# Fitting a minibinder to a Lactococcus LysR-type domain

How can one small protein complement a surface that is oily in some places, polar in others and charged in both signs? The target, an HTH lysR-type domain-containing protein from Lactococcus, presents aromatic rings, hydroxyl groups, and acidic and basic side chains at one largely helical site. Covering these groups displaces water, which is favorable only if the binder offers suitable partners in return.

Target sequence: MFALLETFIAVFETKSFTRAASQCFISQPTATVRIKKLEEELKVQLFSRGQHQEVIPTESAHLLYPKALKTLNDWNELQFSFKKSDA

Starting minibinder, 80 residues: SLLARYQSKKAIYDAIASVLDQQWNRVDRKSKKSKSKKKKKKYKKEMKAITAKISKVISQETGLDKQFLALLLQQLQNNQ

Modelled complex:
Amino acid sequence: MFALLETFIAVFETKSFTRAASQCFISQPTATVRIKKLEEELKVQLFSRGQHQEVIPTESAHLLYPKALKTLNDWNELQFSFKKSDA
Amino acid sequence: SLLARYQSKKAIYDAIASVLDQQWNRVDRKSKKSKSKKKKKKYKKEMKAITAKISKVISQETGLDKQFLALLLQQLQNNQ
Repeated sequence: MFALLETFIAVFETKSFTRAASQCFISQPTATVRIKKLEEELKVQLFSRGQHQEVIPTESAHLLYPKALKTLNDWNELQFSFKKSDA
Repeated sequence: SLLARYQSKKAIYDAIASVLDQQWNRVDRKSKKSKSKKKKKKYKKEMKAITAKISKVISQETGLDKQFLALLLQQLQNNQ
């Protein structure tokens, strides 16, 4: 789930599956599969292809982006709280 | 702990995905070097099979994430 959101953010910001994959240290097909899985889970399309094969974020992707950033930040803070409590 | 068990299982799935990525990349390089139409078709079929394995691992990892979140939310609600 959170790896899916990290990959989504990278594709959204770079407009490129190849560059997003590089930033996430994964292969391009893994990045593509992660985005498809996220689209299945949310039941929306997040990216389309333009006239020159450009990656175009959909309206749903624009709505998701700020929420994805917040979700990952809150997730990281929550994990930090549990690690501190375990100590 | 709940977090430690989650992280251990997630690391296993990440390792499997990394191996599959390396296999996909290796076959992709062979496909691009080949001048034979028959061999290129064989390599493309192989890459498709590896991508299907990647998809399965990602689905399993997503299921693990959902299970962990459900247990974590239950724990936090019980602390309320």

All structures and outcomes here are computed rather than measured, with each effect judged by comparing predicted interfaces. Each trial alters the working design, meaning the best design so far. Replaced residues belong to the binder, and the residues they touch belong to the target.

## 1. Positions 22 and 59

This trial puts arginine in place of Gln22, on the binder's first helix, and asparagine in place of Ser59, on its second. Gln22 has no lasting contact, while Ser59 grazes the target's Lys37. Would this variant bind more weakly or more strongly than the starting design?

Prediction: More strongly, most likely. Asn59 hydrogen-bonds to Lys37, Arg22 finds no partner, and the binder's Leu76 leaves the target's Phe82. Asparagine's longer reach may explain the gain, though neither replacement is tested alone. Both are carried forward.

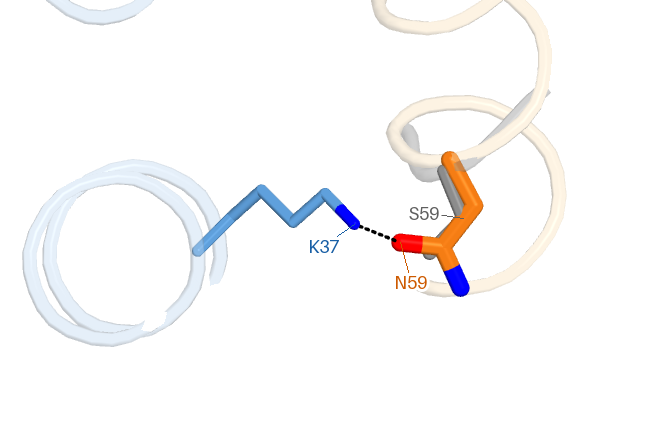
Asparagine (orange) in place of Ser59 (gray), with the target's Lys37 (blue). These views use one predicted model apiece and draw its polar contacts as dashes; the text goes by what most predictions agree on, which may be fewer bonds.

## 2. Positions 6 and 65

Tyr6 rests against the target's Trp75, while Asp65 touches Met1 and hydrogen-bonds to its backbone. Does valine in place of Tyr6, with phenylalanine in place of Asp65, compromise recognition?

Prediction: Yes, severely. The variant cannot be placed reliably on the target, so its contacts are unknown. Losing an aromatic ring, a hydrogen-bond acceptor or both could be responsible.

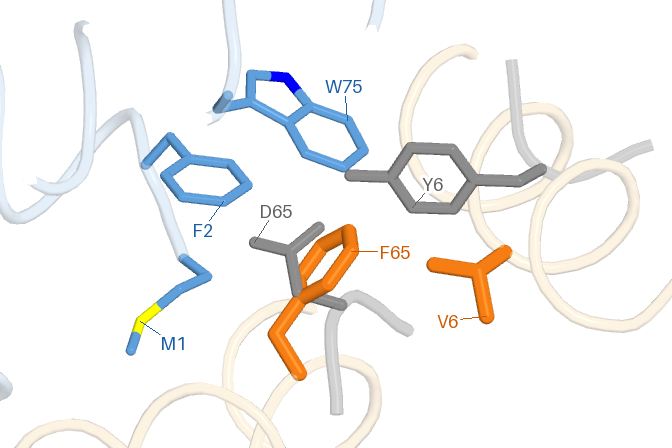
Valine in place of Tyr6 and phenylalanine in place of Asp65, with the target's Met1, Phe2 and Trp75.

## 3. Positions 66 and 69

Lys66 lies against the target's Met1 and forms a salt bridge with Glu41, and Leu69 touches Phe2. Does binding get worse or better with glutamate in place of Lys66 and phenylalanine in place of Leu69?

Prediction: Worse, most likely. Phe69 still meets Phe2, but Glu66 brings a negative charge close to Glu41. Turning attraction into repulsion is the probable cost.

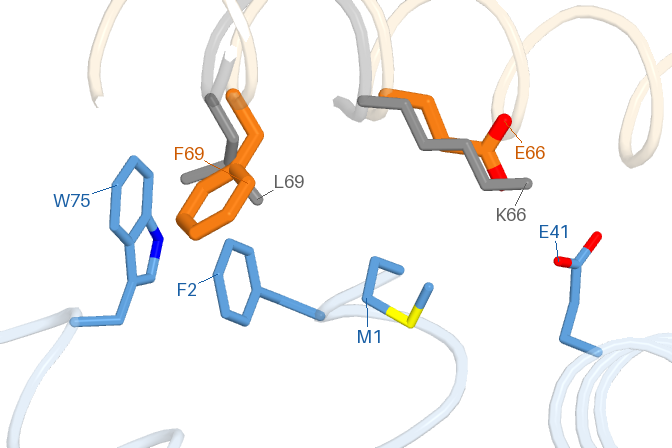
Glutamate in place of Lys66 and phenylalanine in place of Leu69, with the target's Met1, Phe2 and Glu41.

## 4. Positions 60 and 66

Here leucine stands in place of Gln60, which has no regular partner, and serine in place of Lys66, which meets Met1 and Glu41. Would this pair loosen the binder's hold?

Prediction: Yes, probably. Neither new side chain keeps in touch with the target. Serine is uncharged, which suggests that losing lysine's contacts is costly even without repulsion.

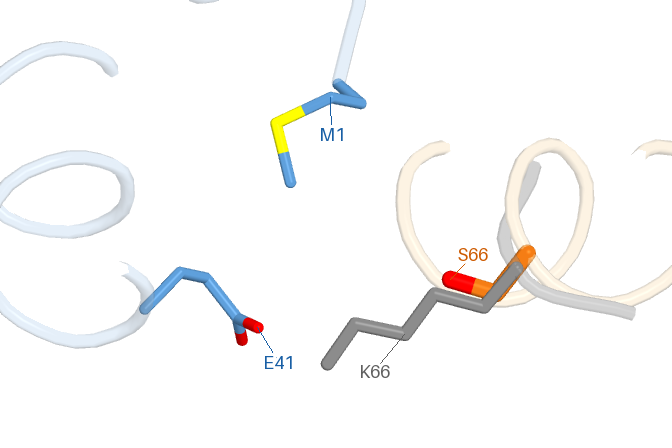
Serine in place of Lys66, with the target's Met1 and Glu41.

## 5. Positions 60 and 66 again

Leucine in place of the unengaged Gln60 now accompanies leucine in place of Lys66, the partner of Met1 and Glu41. Would this variant bind more weakly or more strongly than the working design?

Prediction: More weakly, most likely. Leu60 stays unengaged and Leu66 only brushes Met1. The binder's Leu3 gains contact with the target's Lys83, but this apparently cannot make up for the salt bridge.

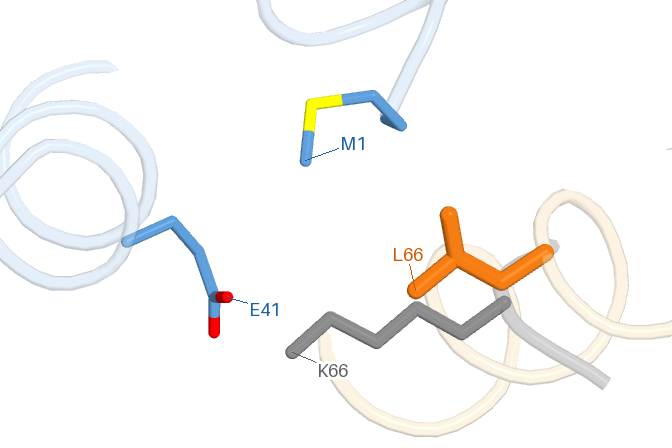
Leucine in place of Lys66, with the target's Met1 and Glu41.

## 6. Positions 21 and 62

Asp21 nestles against the target's loop at Ile26 and Ser27, hydrogen-bonding to Ser27, its backbone and Thr30. Thr62 touches Met1 and Lys37. Does glutamate in place of Asp21, with tyrosine in place of Thr62, compromise recognition?

Prediction: Yes, greatly. Glu21 keeps only part of the hydrogen-bond network. Tyr62 reaches Met1, Leu4 and Lys37 and hydrogen-bonds to Glu41, which loses its salt bridge to the binder's Lys66. Either disturbance could outweigh the added packing.

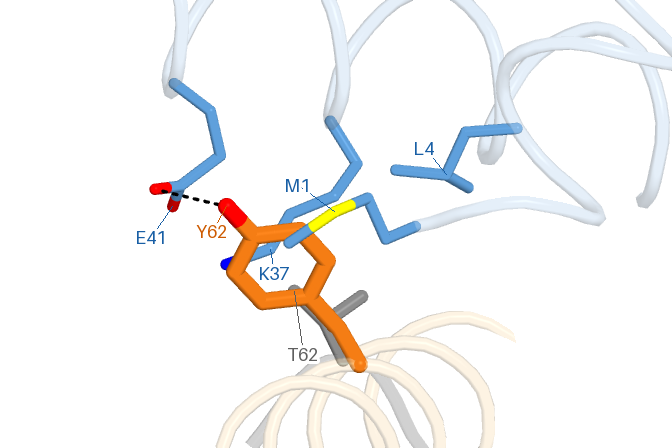
Tyrosine in place of Thr62, with the target's Met1, Leu4, Lys37 and Glu41.

## 7. Positions 55 and 62

Ser55 skims the target's Val33, and Thr62 sits against Met1 and Lys37. Does binding get worse or better with alanine in place of Ser55 and valine in place of Thr62?

Prediction: Better, most likely. Ala55 still only skims Val33, while Val62 keeps threonine's contacts and adds Leu4. Valine resembles threonine with a methyl for the hydroxyl, which plausibly suits these nonpolar neighbors, though alanine may also help by favoring the helix. Both join the working design.

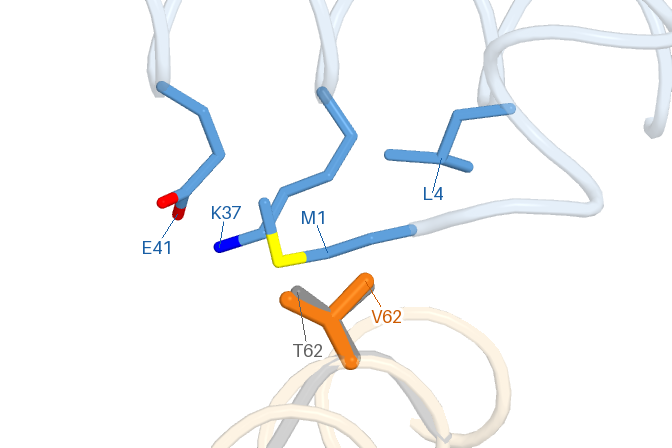
Valine in place of Thr62, with the target's Met1, Leu4, Lys37 and Glu41.

## 8. Positions 24 and 66

Trp24 leans on the target's Pro29, and Lys66 pairs with Glu41. Would valine in place of Trp24, with asparagine in place of Lys66, loosen the binder's hold?

Prediction: Yes, probably by a lot. Val24 touches Ser27 and Pro29, but Asn66 has no stable partner. Aromatic rings pack well against proline, so losing tryptophan may compound the missing salt bridge.

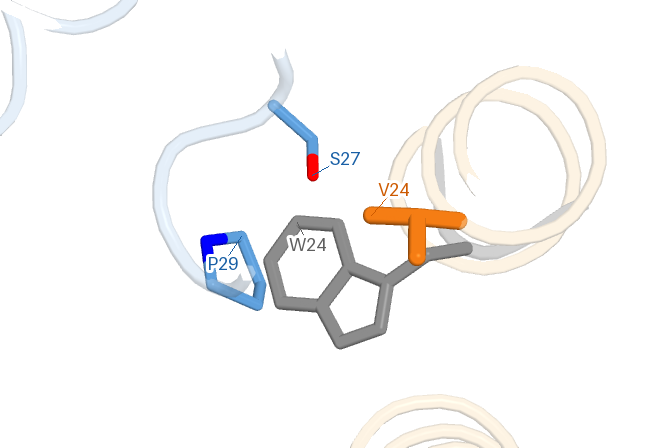
Valine in place of Trp24, with the target's Ser27 and Pro29.

## 9. Positions 66 and 72

This trial puts phenylalanine in place of Lys66, the partner of Glu41, and valine in place of Leu72, which touches Phe82. Would the variant bind more weakly or more strongly?

Prediction: Far more weakly, most likely. Phe66 settles against Met1, and Val72 meets Leu78 and Phe82. These oily contacts seem a poor exchange for the charge pair, although the contacts alone do not explain so large a drop.

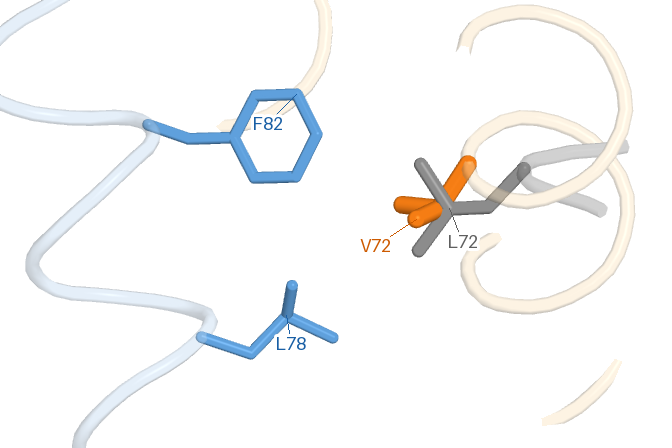
Valine in place of Leu72, with the target's Leu78 and Phe82.

## 10. Positions 62 and 65

Val62 fits among the target's Met1, Leu4 and Lys37, and Asp65 hydrogen-bonds to the Met1 backbone. Does phenylalanine in place of Val62, with isoleucine in place of Asp65, compromise recognition?

Prediction: Yes, badly. Phe62 extends to Glu41, and Ile65 touches Met1, Phe2 and Trp75 without the hydrogen bond. Elsewhere, the binder's Ala55 settles onto Val33 and its Leu69 leaves Phe2. Crowding by the ring or the lost polar bond may be to blame.

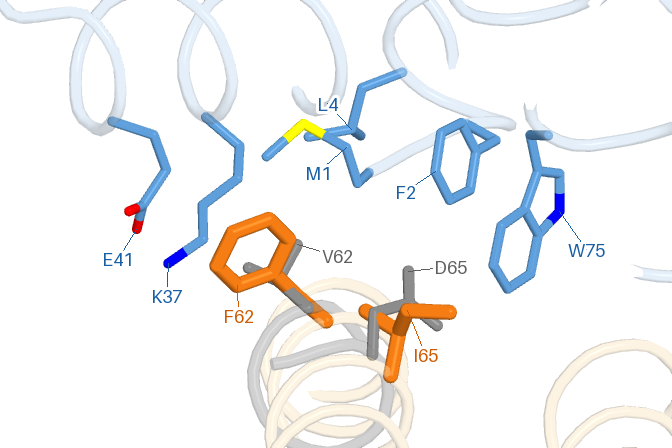
Phenylalanine in place of Val62 and isoleucine in place of Asp65, with the target's Met1, Phe2, Glu41 and Trp75.

## 11. Positions 21 and 65

Asp21 hydrogen-bonds to the target's Ser27 and Thr30, and Asp65 to the Met1 backbone. Does binding get worse or better with asparagine in place of Asp21 and tyrosine in place of Asp65?

Prediction: Much worse, most likely. Asn21 preserves the network, but Tyr65 merely rests against Met1 and Phe2, and the binder's Leu69 loses Phe2 and Trp75. This points toward position 65, though a neutral amide at 21 might also make weaker hydrogen bonds.

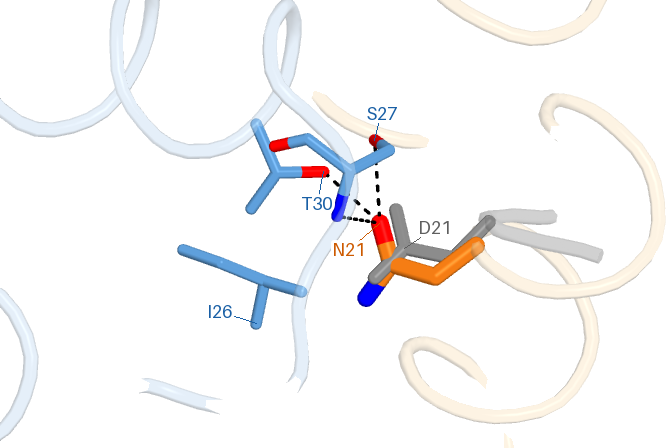
Asparagine in place of Asp21, with the target's Ile26, Ser27 and Thr30.

## 12. Positions 54 and 65

Ile54 lies against the target's Thr30, while Asp65 engages Met1 and its backbone. Would phenylalanine in place of Ile54, with alanine in place of Asp65, loosen the binder's hold?

Prediction: Yes, probably sharply. No trustworthy arrangement of the complex emerges. Alanine cannot supply aspartate's hydrogen bond, and the ring may fit poorly, but there are no contacts to confirm either idea.

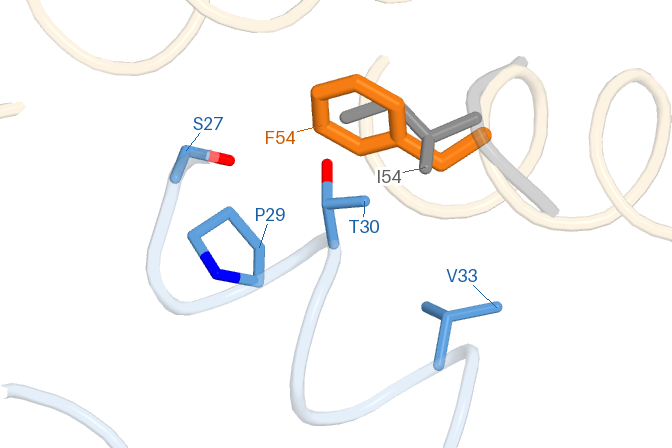
Phenylalanine in place of Ile54, with the target's Ser27, Pro29, Thr30 and Val33.

## 13. Positions 51 and 54

Here leucine stands in place of Thr51, which grazes Pro29 and Val33, and tyrosine in place of Ile54, which touches Thr30. Would the variant bind more weakly or more strongly?

Prediction: More weakly, most likely. Leu51 remains peripheral, while Tyr54 spreads across Pro29, Thr30 and Val33. The binder's Asp21 loses its bonds to Thr30 and the Ser27 backbone, and its Leu69 leaves Phe2. The ring seems to gain packing at the expense of the neighboring polar network.

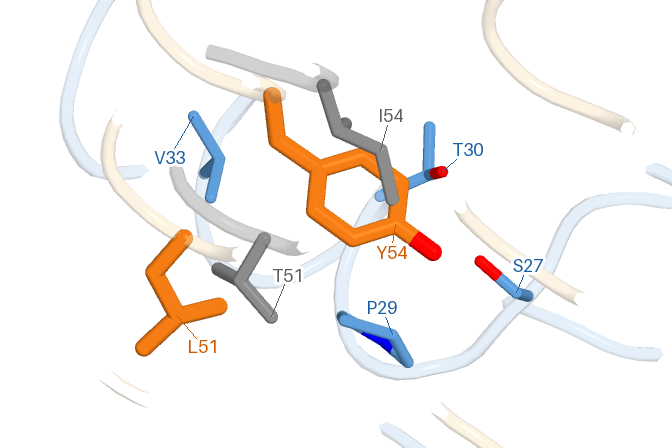
Leucine in place of Thr51 and tyrosine in place of Ile54, with the target's Ser27, Pro29, Thr30 and Val33.

## 14. Positions 21 and 68

Asp21 hydrogen-bonds to the target's Ser27 and Thr30, and Phe68 rests on Trp75. Does tyrosine in place of Asp21, with isoleucine in place of Phe68, compromise recognition?

Prediction: Yes, severely. Ile68 still meets Trp75, but Tyr21 touches Ser27 without hydrogen bonding. That lost network is the likelier cause, and new contacts from the binder's Leu3 to Gln79 and its Asp65 to Phe2 do not compensate.

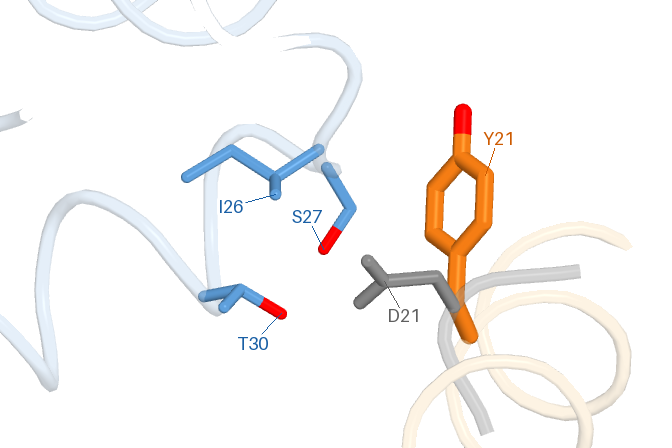
Tyrosine in place of Asp21, with the target's Ile26, Ser27 and Thr30.

## 15. Positions 68 and 72

Phe68 and Leu72 touch the target's Trp75 and Phe82, respectively. Does binding get worse or better with isoleucine in place of Phe68 and serine in place of Leu72?

Prediction: Most likely neither. Both positions lose touch with the target, and the binder's Leu69 leaves Phe2, so these contacts appear dispensable. Tolerance of Ile68 also strengthens the case against Tyr21 in the previous trial. The working design stays unchanged.

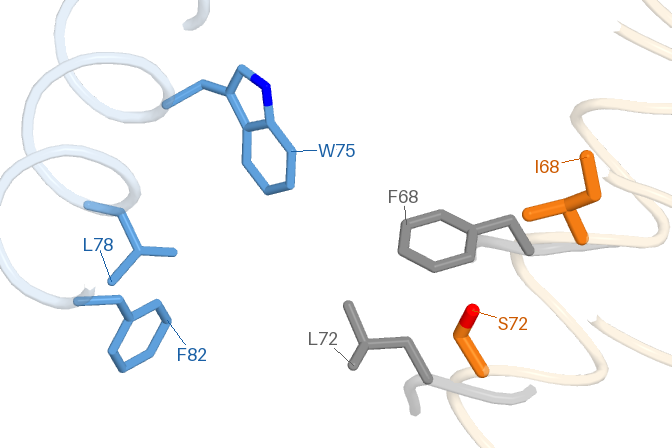
Isoleucine in place of Phe68 and serine in place of Leu72, with the target's Trp75, Leu78 and Phe82.

## 16. Positions 54 and 65 again

Ile54 contacts the target's Thr30, and Asp65 bonds to the Met1 backbone. Would phenylalanine in place of Ile54, now with leucine in place of Asp65, loosen the binder's hold?

Prediction: Yes, probably by a wide margin. As in trial 12, the binder's placement is uncertain. A larger nonpolar residue at 65 brings no rescue, but both variants carry Phe54, so the causes cannot be separated.

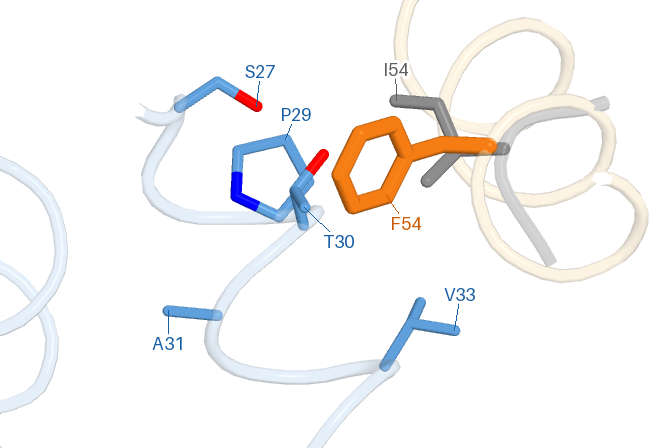
Phenylalanine in place of Ile54, overlaid on the earlier design's pose, with the target's Pro29, Thr30, Ala31 and Val33.

## 17. Positions 66 and 68

This trial puts glutamine in place of Lys66, which pairs with Glu41, and tryptophan in place of Phe68, which touches Trp75. Would the variant bind more weakly or more strongly?

Prediction: More weakly, most likely. Gln66 hydrogen-bonds to Glu41 and Trp68 stays on Trp75, while the binder's Leu69 loses Phe2 and Trp75. A neutral hydrogen bond probably falls short of the salt bridge, though the larger ring may contribute.

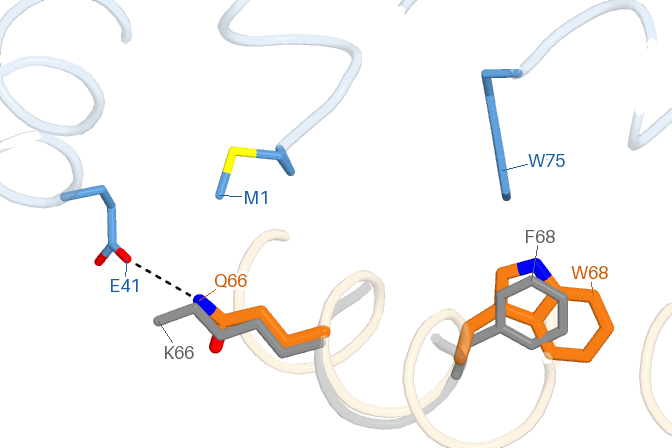
Glutamine in place of Lys66 and tryptophan in place of Phe68, with the target's Met1, Glu41 and Trp75.

## 18. Positions 3 and 61

Leu3 just brushes the target's Phe82, and Glu61 has no consistent partner. Does methionine in place of Leu3, with glutamine in place of Glu61, compromise recognition?

Prediction: No, recognition improves. Met3 settles against Phe82, Gln61 stays unengaged, and the binder's Leu69 leaves Trp75. Flexible methionine may reach the ring more easily, although removing a negative charge could also help. Both replacements are kept.

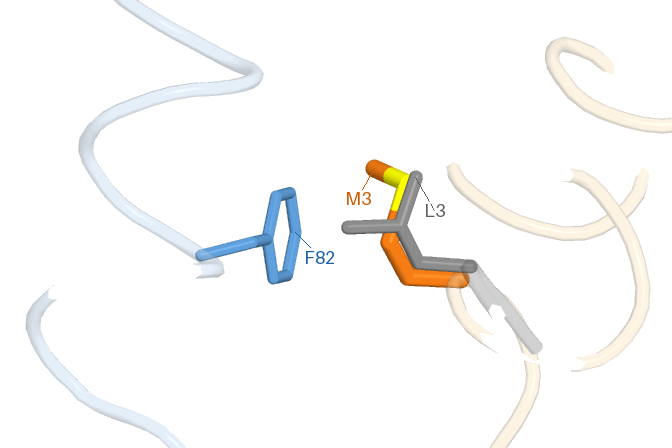
Methionine in place of Leu3, with the target's Phe82.

## The resulting design

The best design overall comes from trial 18 and carries Met3, Arg22, Ala55, Asn59, Gln61 and Val62. Its interface is modelled with confidence and is predicted to be far better than the starting one.

Final sequence: SLMARYQSKKAIYDAIASVLDRQWNRVDRKSKKSKSKKKKKKYKKEMKAITAKIAKVINQQVGLDKQFLALLLQQLQNNQ

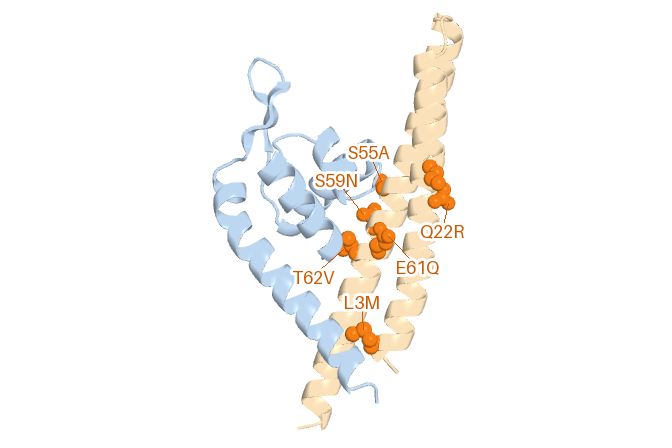
The whole final complex, with the target pale blue, the binder pale orange and side chains that differ from the start as orange spheres.

## What this target wants from a binder

The predictions favor well-placed polar anchors: aspartate at binder position 21 for the target's Ser27 and Thr30, aspartate at 65 for the Met1 backbone, and lysine at 66 for Glu41. Every variant that replaces one fares worse, though always alongside a second replacement. Asparagine at 59 adds a hydrogen bond to Lys37.

Around these anchors, the predictions favor nonpolar side chains sized to their surroundings: valine at 62 among the target's Met1, Leu4 and Lys37, isoleucine at 54 against Thr30, tryptophan at 24 on Pro29, and methionine at 3 against Phe82. Binder positions 68 and 72 appear more forgiving.

They disfavor aromatic rings at 54 and 62, hydrophobic residues at 65, longer side chains at 21, and neutral or acidic residues at 66. On this surface, extra packing is not expected to repay the loss of a polar anchor.